# A minibinder for the edge of a DUF6978 protein

The target is a DUF6978 family protein from Lactobacillus, and the sequence shown may be one domain of it. Its binding site consists of an exposed strand, the flanking loops, a neighboring helix and the end of the chain.

Target sequence: MYNLDNLTDSEVKLLISESKHALKDLAFNITLGKFKLDKKLISNNNNIEYRFCAYRGSWAPKYSIHIRFEENNLHLVRLCINGLKHHNHDKTIVSGNHIHIYTTSSGSYEEYAYELSNFPFDKNKDLGAALDDFMCYTHIK

Starting binder, 73 residues: EELVLSVRIPRKGRSPFVTVILYVGGKPLVRILYNRRTKKAIVRLFPIDPKTKVDKELAAKMLSTGLRIAKRN

A model of the two together, with the target as the first chain:
């Protein structure tokens, strides 16, 4: 079906847009300090399994949220807020507030990073609000 | 006392209620049962030790986030 080690841009867009669900009730506890979320998801359309993860360490306000493939641990989407600048393979540099999208444009997997301006994410939102936006963007229900 | 926002979203086809609970010091302070089908909320306030200090502004922000999550699902 899909080769998860070598997805095209069209396949990536399709996989981001597919509905995904947890096997059990989706439950989480949001605090002001350290936070960790790690839940298994399954696509409604094709049995692809994901890990839905979020992390905030004691260095607030830095946090990240991602989904990655269970099979090969490659990230499909990863949101980074108040992190480090990222240098893409093509020498493009994005700020510490960026989103990574799975790509294989150079013949191998890369988490290519984009500034948030063309995405439905806001660097000023707290982790809880960002989790909500991320679930909407990746169709986690 | 530490504030914790607990959110539970039931699986599709199960209960229509999203449960949002704000805890202070491990004890419930407020519970919201948001019915995704009717779009109505049932709110319960829990008695707490009157000596418990609660950051009311932060509590309100956390509850607002929980309700927004509930309304989108």
């Amino acid at each position: 079906m899909y080769n998860l080690d070598n997805l095209t841009d069209s396949e990536v867009k399709l996989l981001i847009s597919e509905s995904k669900h947890a096997l059990k009730d989706l439950a989480f506890n949001i605090t002001l300090g350290k936070f960790k979320l790690d839940k298994k998801l399954i696509s409604n359309n094709n049995n692809i399994e994901y890990r839905f993860c979020a992390y905030r360490g004691s260095w607030a306000p830095k946090y990240s949220i991602h989904i990655r493939f269970e099979e090969n641990n490659l990230h499909l989407v990863r949101l980074c807020i108040n992190g480090l600048k990222h240098h893409n393979h093509d020498k493009t540099i994005v700020s510490g507030n960026h989103i990574h999208i799975y790509t294989t444009s150079s013949g191998s997997y890369e988490e290519y990073a984009y500034e948030l301006s063309n995405f439905p994410f806001d660097k000023n939102k707290d982790l809880g609000a960002a989790l909500d936006d991320f679930m909407c963007y990746t169709h986690i229900k | 006392e530490e504030l914790v926002l607990s959110v539970r979203i039931p699986r599709k086809g199960r209960s229509p209620f999203v449960t949002v609970i704000l805890y202070v010091g491990g004890k419930p302070l407020v519970r919201i049962l948001y019915n995704r089908r009717t779009k109505k909320a049932i709110v319960r306030l829990f008695p707490i030790d009157p000596k418990t200090k609660v950051d009311k502004e932060l509590a309100a922000k956390m509850l607002s986030t929980g309700l927004r999550i509930a309304k989108r699902n």

All structures and binding outcomes here come from computation, and none has been measured.

In the starting model, the binder's first strand pairs with the target strand running from D25 to I30, while the binder's helix lies against target L32, G128 and D132. Each variant is made from the best design so far, called the incumbent, and is compared with it. Swaps always refer to binder residues.

## The paired strand and the helix beside it

What does L5I/M62L do? Binder L5 makes a backbone hydrogen bond with target I30 and rests against it, while M62, on the helix, only grazes I30.

The variant ranks worse. It has no reliable bound structure, so its contacts cannot be read. Both swaps move branching closer to the backbone and may fit less well around I30, but their effects cannot be separated.

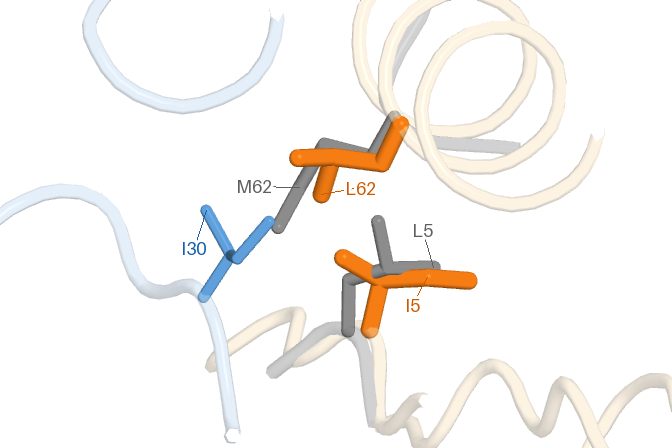
L5I/M62L near target I30, with old side chains in gray, new ones in orange and target residues in blue, as in all the close-ups. These views use one predicted model apiece and draw its polar contacts as dashes; the description keeps to bonds found in a majority of the models.

How does V7I/P10I fare? Binder V7 pairs its backbone with target F28 and touches that residue, and P10 brushes target D25.

This pair ranks far worse, and the model cannot place it with confidence. Both residues become larger, but the contacts offer no explanation for the drop.

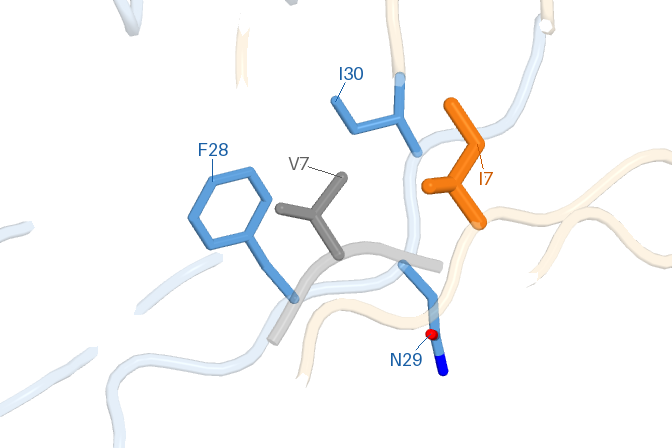
V7I near target F28, N29 and I30, with the variant laid onto the earlier design's pose.

What happens with L5W/V7W/I9H? The three original binder residues hydrogen-bond through their backbones to target I30, F28 and L26 respectively, and each lies against its partner.

The change is computed to be strongly unfavorable, with no dependable binding mode. Two bulky tryptophans and a polar histidine plausibly disrupt a closely fitted row of aliphatic side chains, though no single swap can be blamed.

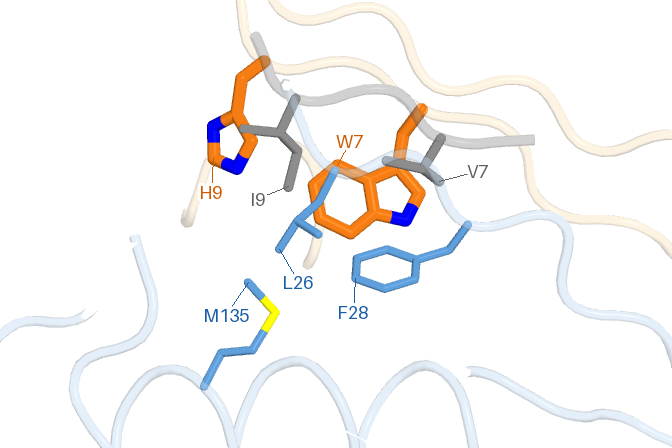
V7W and I9H with target L26, F28 and M135.

What about L3A/R8E/R72Y? Binder L3 skims target I30 and T31. R8 forms a salt bridge with target D25 and touches A27, while R72 forms one with target D132 and touches C136.

The variant ranks worse, and its placement is uncertain. Neither replacement for arginine can make a salt bridge to aspartate, and E8 would bring like charges together. Lost charge pairing is a reasonable inference, although the shortened side chain at position 3 may contribute.

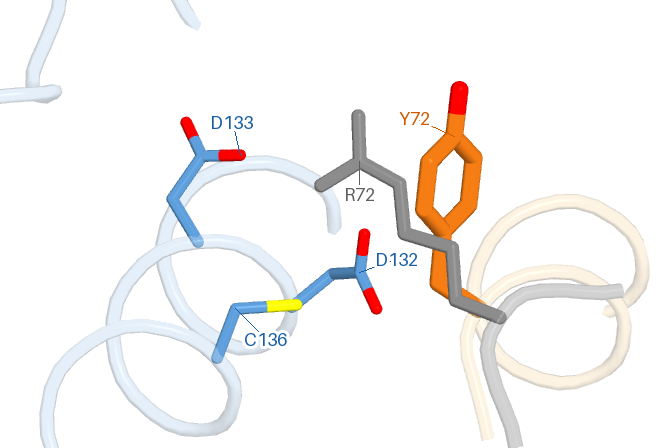
R72Y beside target D132, D133 and C136.

## The sheet and its helical neighbor

Does K27R matter? Binder K27 sits on the third strand and makes no lasting contact with the target.

The ranking is about the same, so the starting design remains the incumbent. Arginine also stays clear of the target and keeps the positive charge, which probably leaves little to distinguish the two.

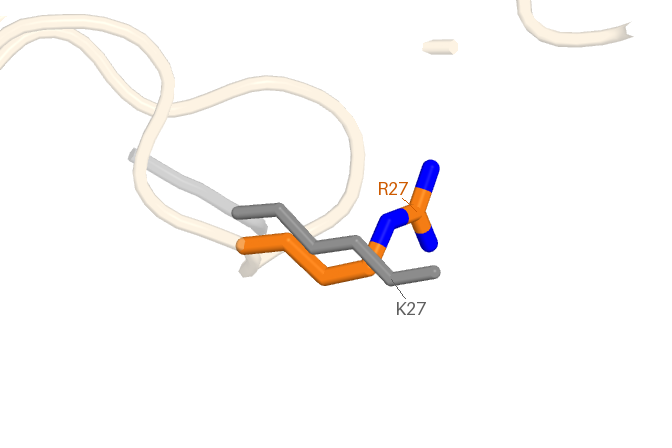
K27R, with no target residue close enough to draw.

What follows from V7I/P10T/I69F? Binder V7 pairs with target F28, P10 lightly touches target D25, and I69 reaches from the helix to target F28 and D132.

The combination ranks far worse and yields no trustworthy complex. Enlarging positions 7 and 69 together might crowd F28, which both of them touch, but the strand also changes at position 10.

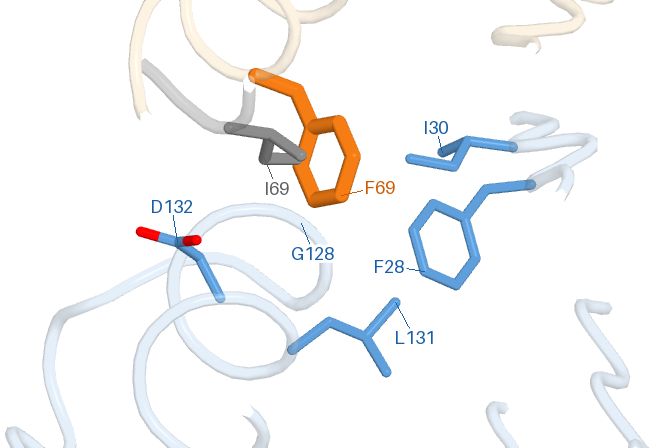
I69F among target F28, I30, G128, L131 and D132.

What is the effect of V24A? Binder V24 lies on the second strand, away from the target.

The variant ranks about level with the incumbent and is not kept. A24 makes no contact either, although binder R68 now touches target D132. That added contact brings no evident gain.

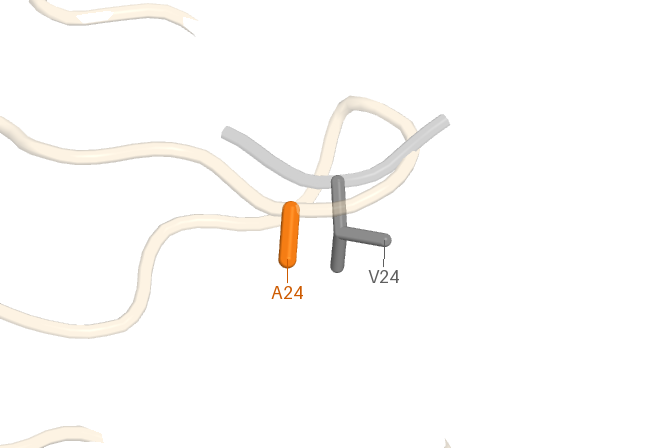
V24A, with no target residue near enough to show.

How does I9R/I69Y compare? Binder I9 pairs with and rests against target L26, and I69 contacts target F28 and D132.

These swaps are computed to be unfavorable, leaving the bound arrangement unresolved. A charge beside L26 and a large, hydroxyl-bearing ring beside F28 may both suit those nonpolar neighbors less well than isoleucine does.

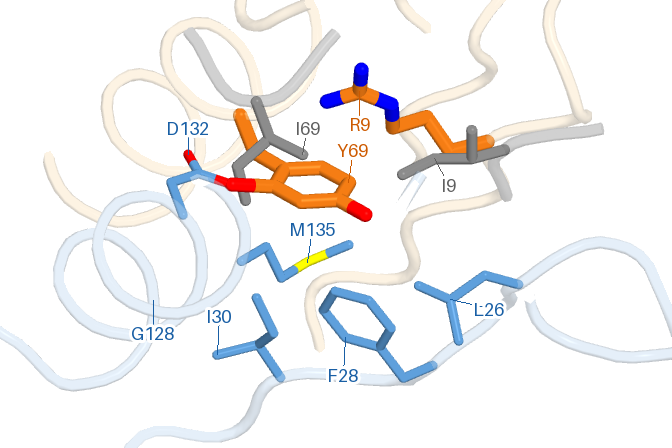
I69Y and I9R with target L26, F28, I30, G128, D132 and M135.

What does V7I/A41M/M62Y bring? Binder V7 pairs with target F28, A41 on the fourth strand has no target partner, and M62 only grazes target I30.

This variant ranks better and becomes the incumbent, carrying all three swaps forward. I7 keeps the backbone bond and contact with F28, M41 stays off the target, and Y62 lightly touches target I30, T31 and L32. The ring's wider reach may help, but no swap is isolated. V7I also appears in two variants that rank far worse, so its company seems to matter.

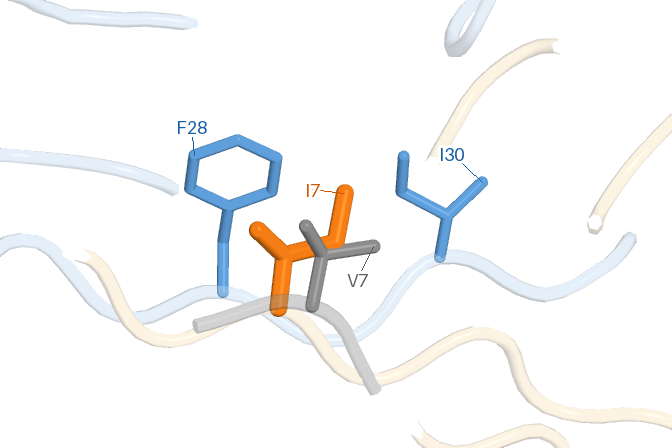
V7I beside target F28 and I30.

## The strands behind the interface

What comes of N35D? Binder N35 belongs to the third strand and has no persistent target contact.

The swap ranks worse. D35 does not engage the target either, so contacts do not explain the result. The new negative charge might disturb the binder's own structure.

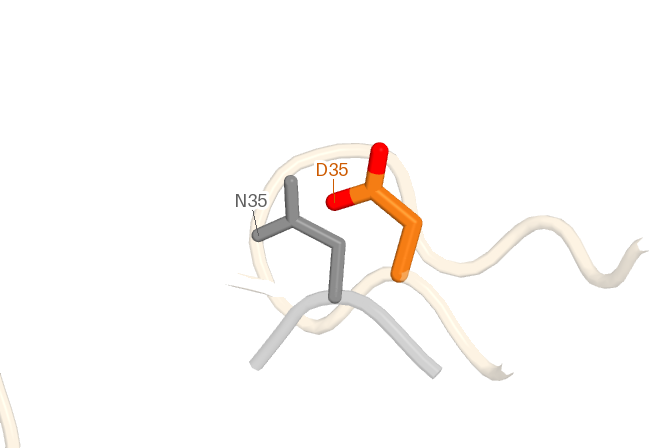
N35D, with no target residue within drawing range.

And what of K40G? Binder K40, on the fourth strand, likewise stays off the target.

It is computed to be favorable, and G40 joins the incumbent. Glycine makes no target contact, so any benefit is presumably indirect, perhaps from added backbone freedom or the removal of a charge.

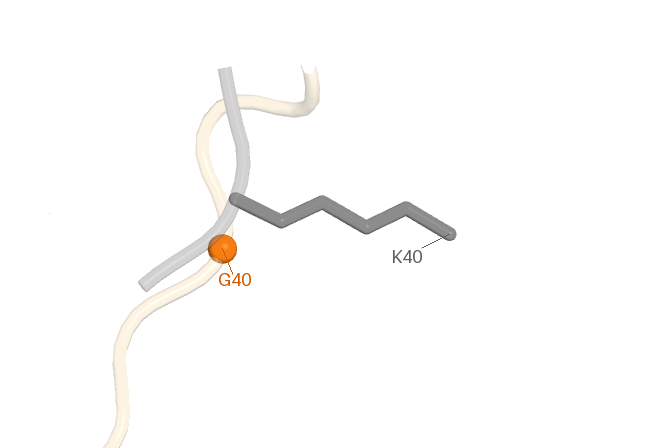
K40G, with no target residue close enough to appear.

Does L33I make a difference? Binder L33 is another third-strand residue without a regular target partner.

The variant ranks worse. I33 remains off the target, but binder L3 loses a backbone hydrogen bond to target T31, and Y62 loses its contact with T31 and a hydrogen bond to the backbone of target L32. Moving the branch point may shift the binder's internal packing enough to loosen this end of the interface.

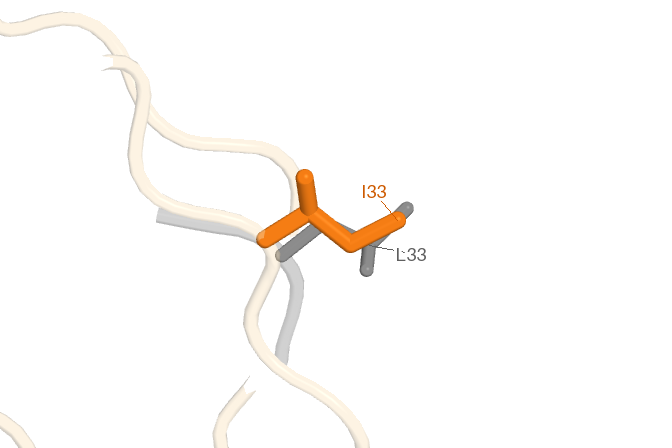
L33I, with no target residue nearby to draw.

## The helix and the ends of the paired strand

How does R8E/I69S/R72M turn out? In the incumbent, R8 touches target D25 and A27, and I69 touches target F28 and D132. R72 lies against target D132 and M135, forming both a salt bridge and a hydrogen bond to the backbone of D132.

The trio ranks far worse, with no credible docked structure. It removes two positive charges near aspartates and replaces a hydrophobic contact with a small polar group. This echoes the earlier loss of both arginines, though again the individual costs are unknown.

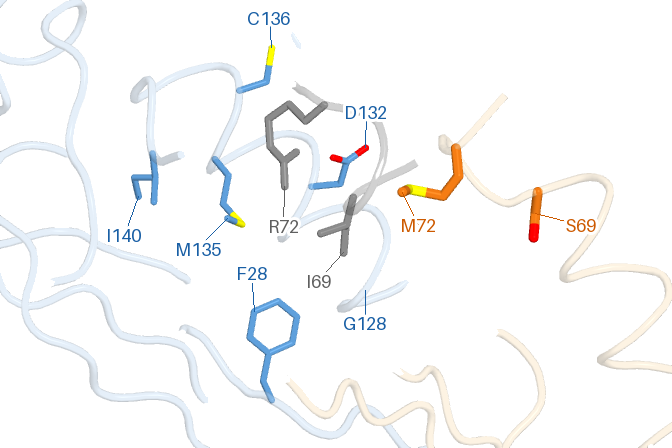
R72M and I69S with target F28, G128, D132, M135, C136 and I140, the variant laid onto the earlier design's pose.

What does Y23K/A59V do? Binder Y23 is on the second strand and A59 on the helix, and neither holds a contact with the target.

The pair is computed to be strongly unfavorable. The new residues do not reach the target, yet binder E2 and L3 lose hydrogen bonds to target T31, and K12 loses contact with target H21. Binder E2 and V4 now rest against T31, and Y62 against target L32. The pattern suggests a shifted fit that these added contacts do not repay.

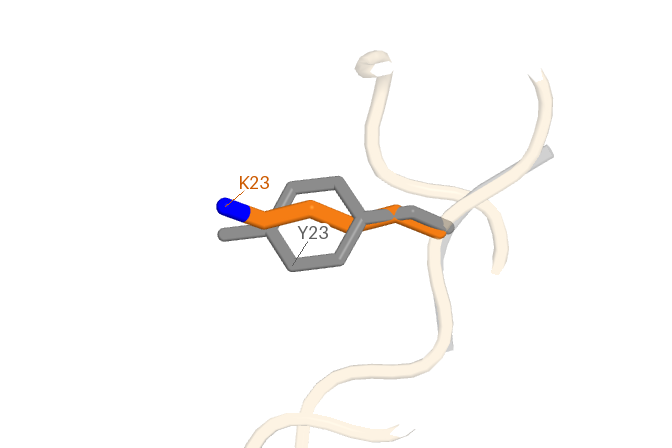
Y23K, with no target residue close enough to show.

What happens with A59V alone, changing that same helix alanine outside the contact surface?

It too ranks far worse. V59 stays off the target, the same bonds to T31 and contact with H21 disappear, and binder V4 again meets T31. A59V is therefore sufficient for a large drop, though Y23K is not thereby shown to be harmless. Valine is bulkier and less suited to helices than alanine, so it may disturb how the helix sits against the sheet.

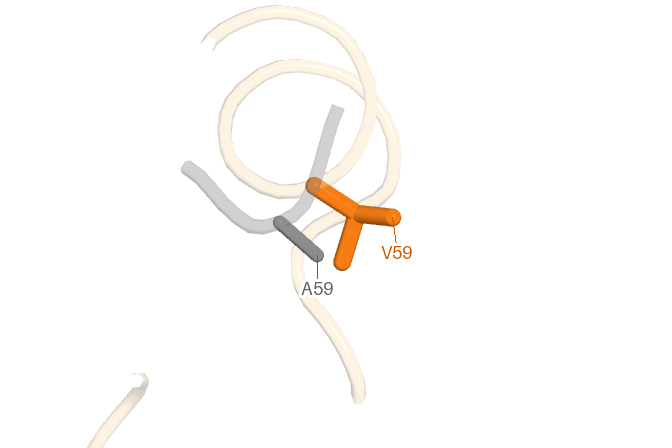
A59V, with no target residue in drawing range.

What is the result of P10I/P16T? Binder P10 brushes target D25 near the end of the paired strand, while P16, on the second strand, has no target partner.

The variant ranks far better, and both swaps enter the incumbent. I10 only skims target K24 and D25, and T16 stays away. Binder R11 gives up contacts with target L23 and K24 and a backbone bond to D25, touching target H21 instead. R72 gains a hydrogen bond to the backbone of target I140.

Replacing prolines restores backbone NH groups and may let both strands settle more comfortably. Neither swap earns the credit alone, and P10I ranks far worse when paired with V7I in the starting design, so any benefit appears to depend on context.

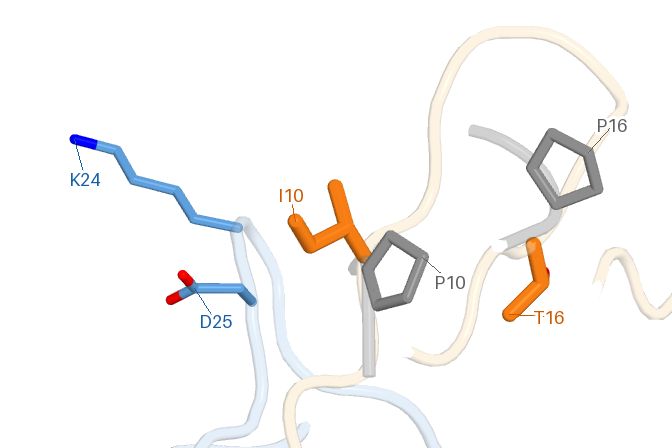
P10I/P16T, with target K24 and D25 drawn.

What does I7V/Y62F change? Binder I7 pairs with and touches target F28, while Y62 lies against target I30 and hydrogen-bonds to the backbone of T31.

The two designs rank about the same, so the incumbent stays. V7 keeps both interactions with F28, F62 rests against target T31 and L32, and R72 loses its bond to target I140. Unless the swaps offset each other, neither isoleucine's extra carbon nor tyrosine's hydroxyl seems essential.

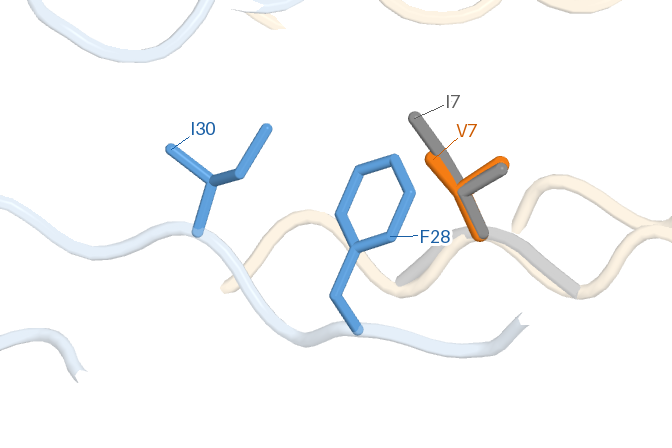
I7V beside target F28 and I30.

## The whole interface

The best design carries V7I/P10I/P16T/K40G/A41M/M62Y. It ranks far better than the start, and its interface is predicted with confidence.

Final sequence: EELVLSIRIIRKGRSTFVTVILYVGGKPLVRILYNRRTKGMIVRLFPIDPKTKVDKELAAKYLSTGLRIAKRN

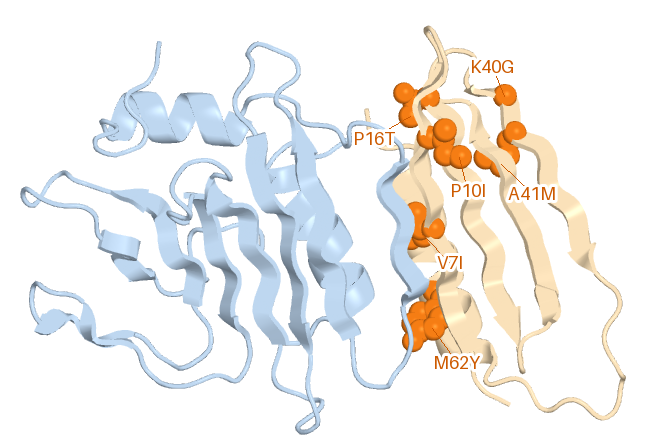
The final complex, with the target in pale blue, the binder in pale orange and side chains that differ from the start as orange spheres.

The predictions favor a binder strand whose positions 5, 7 and 9 pair with target I30, F28 and L26 through backbone bonds and moderate aliphatic side chains: leucine at 5, valine or isoleucine at 7, and isoleucine at 9. On the other face, binder V4 and S6 meet target N29, and R8 forms a salt bridge with target D25.

Along the helix, the favored design sets L58 against target L32, an aromatic ring at 62 near target I30 to L32, T65 against target G128, and I69 against target F28. Binder R68 and R72 supply positive charge for target D132, while R72 and N73 hydrogen-bond to target I140 and K141.

Away from the main contacts, the models prefer A59, L33, N35 and G40, along with the joint replacement of prolines 10 and 16. They argue against valine at 59, isoleucine at 33 and aspartate at 35. On evidence from combined swaps only, they also discourage bulky rings or polar groups at 5, 7, 9 and 69, and removing the arginines that face the target's aspartates.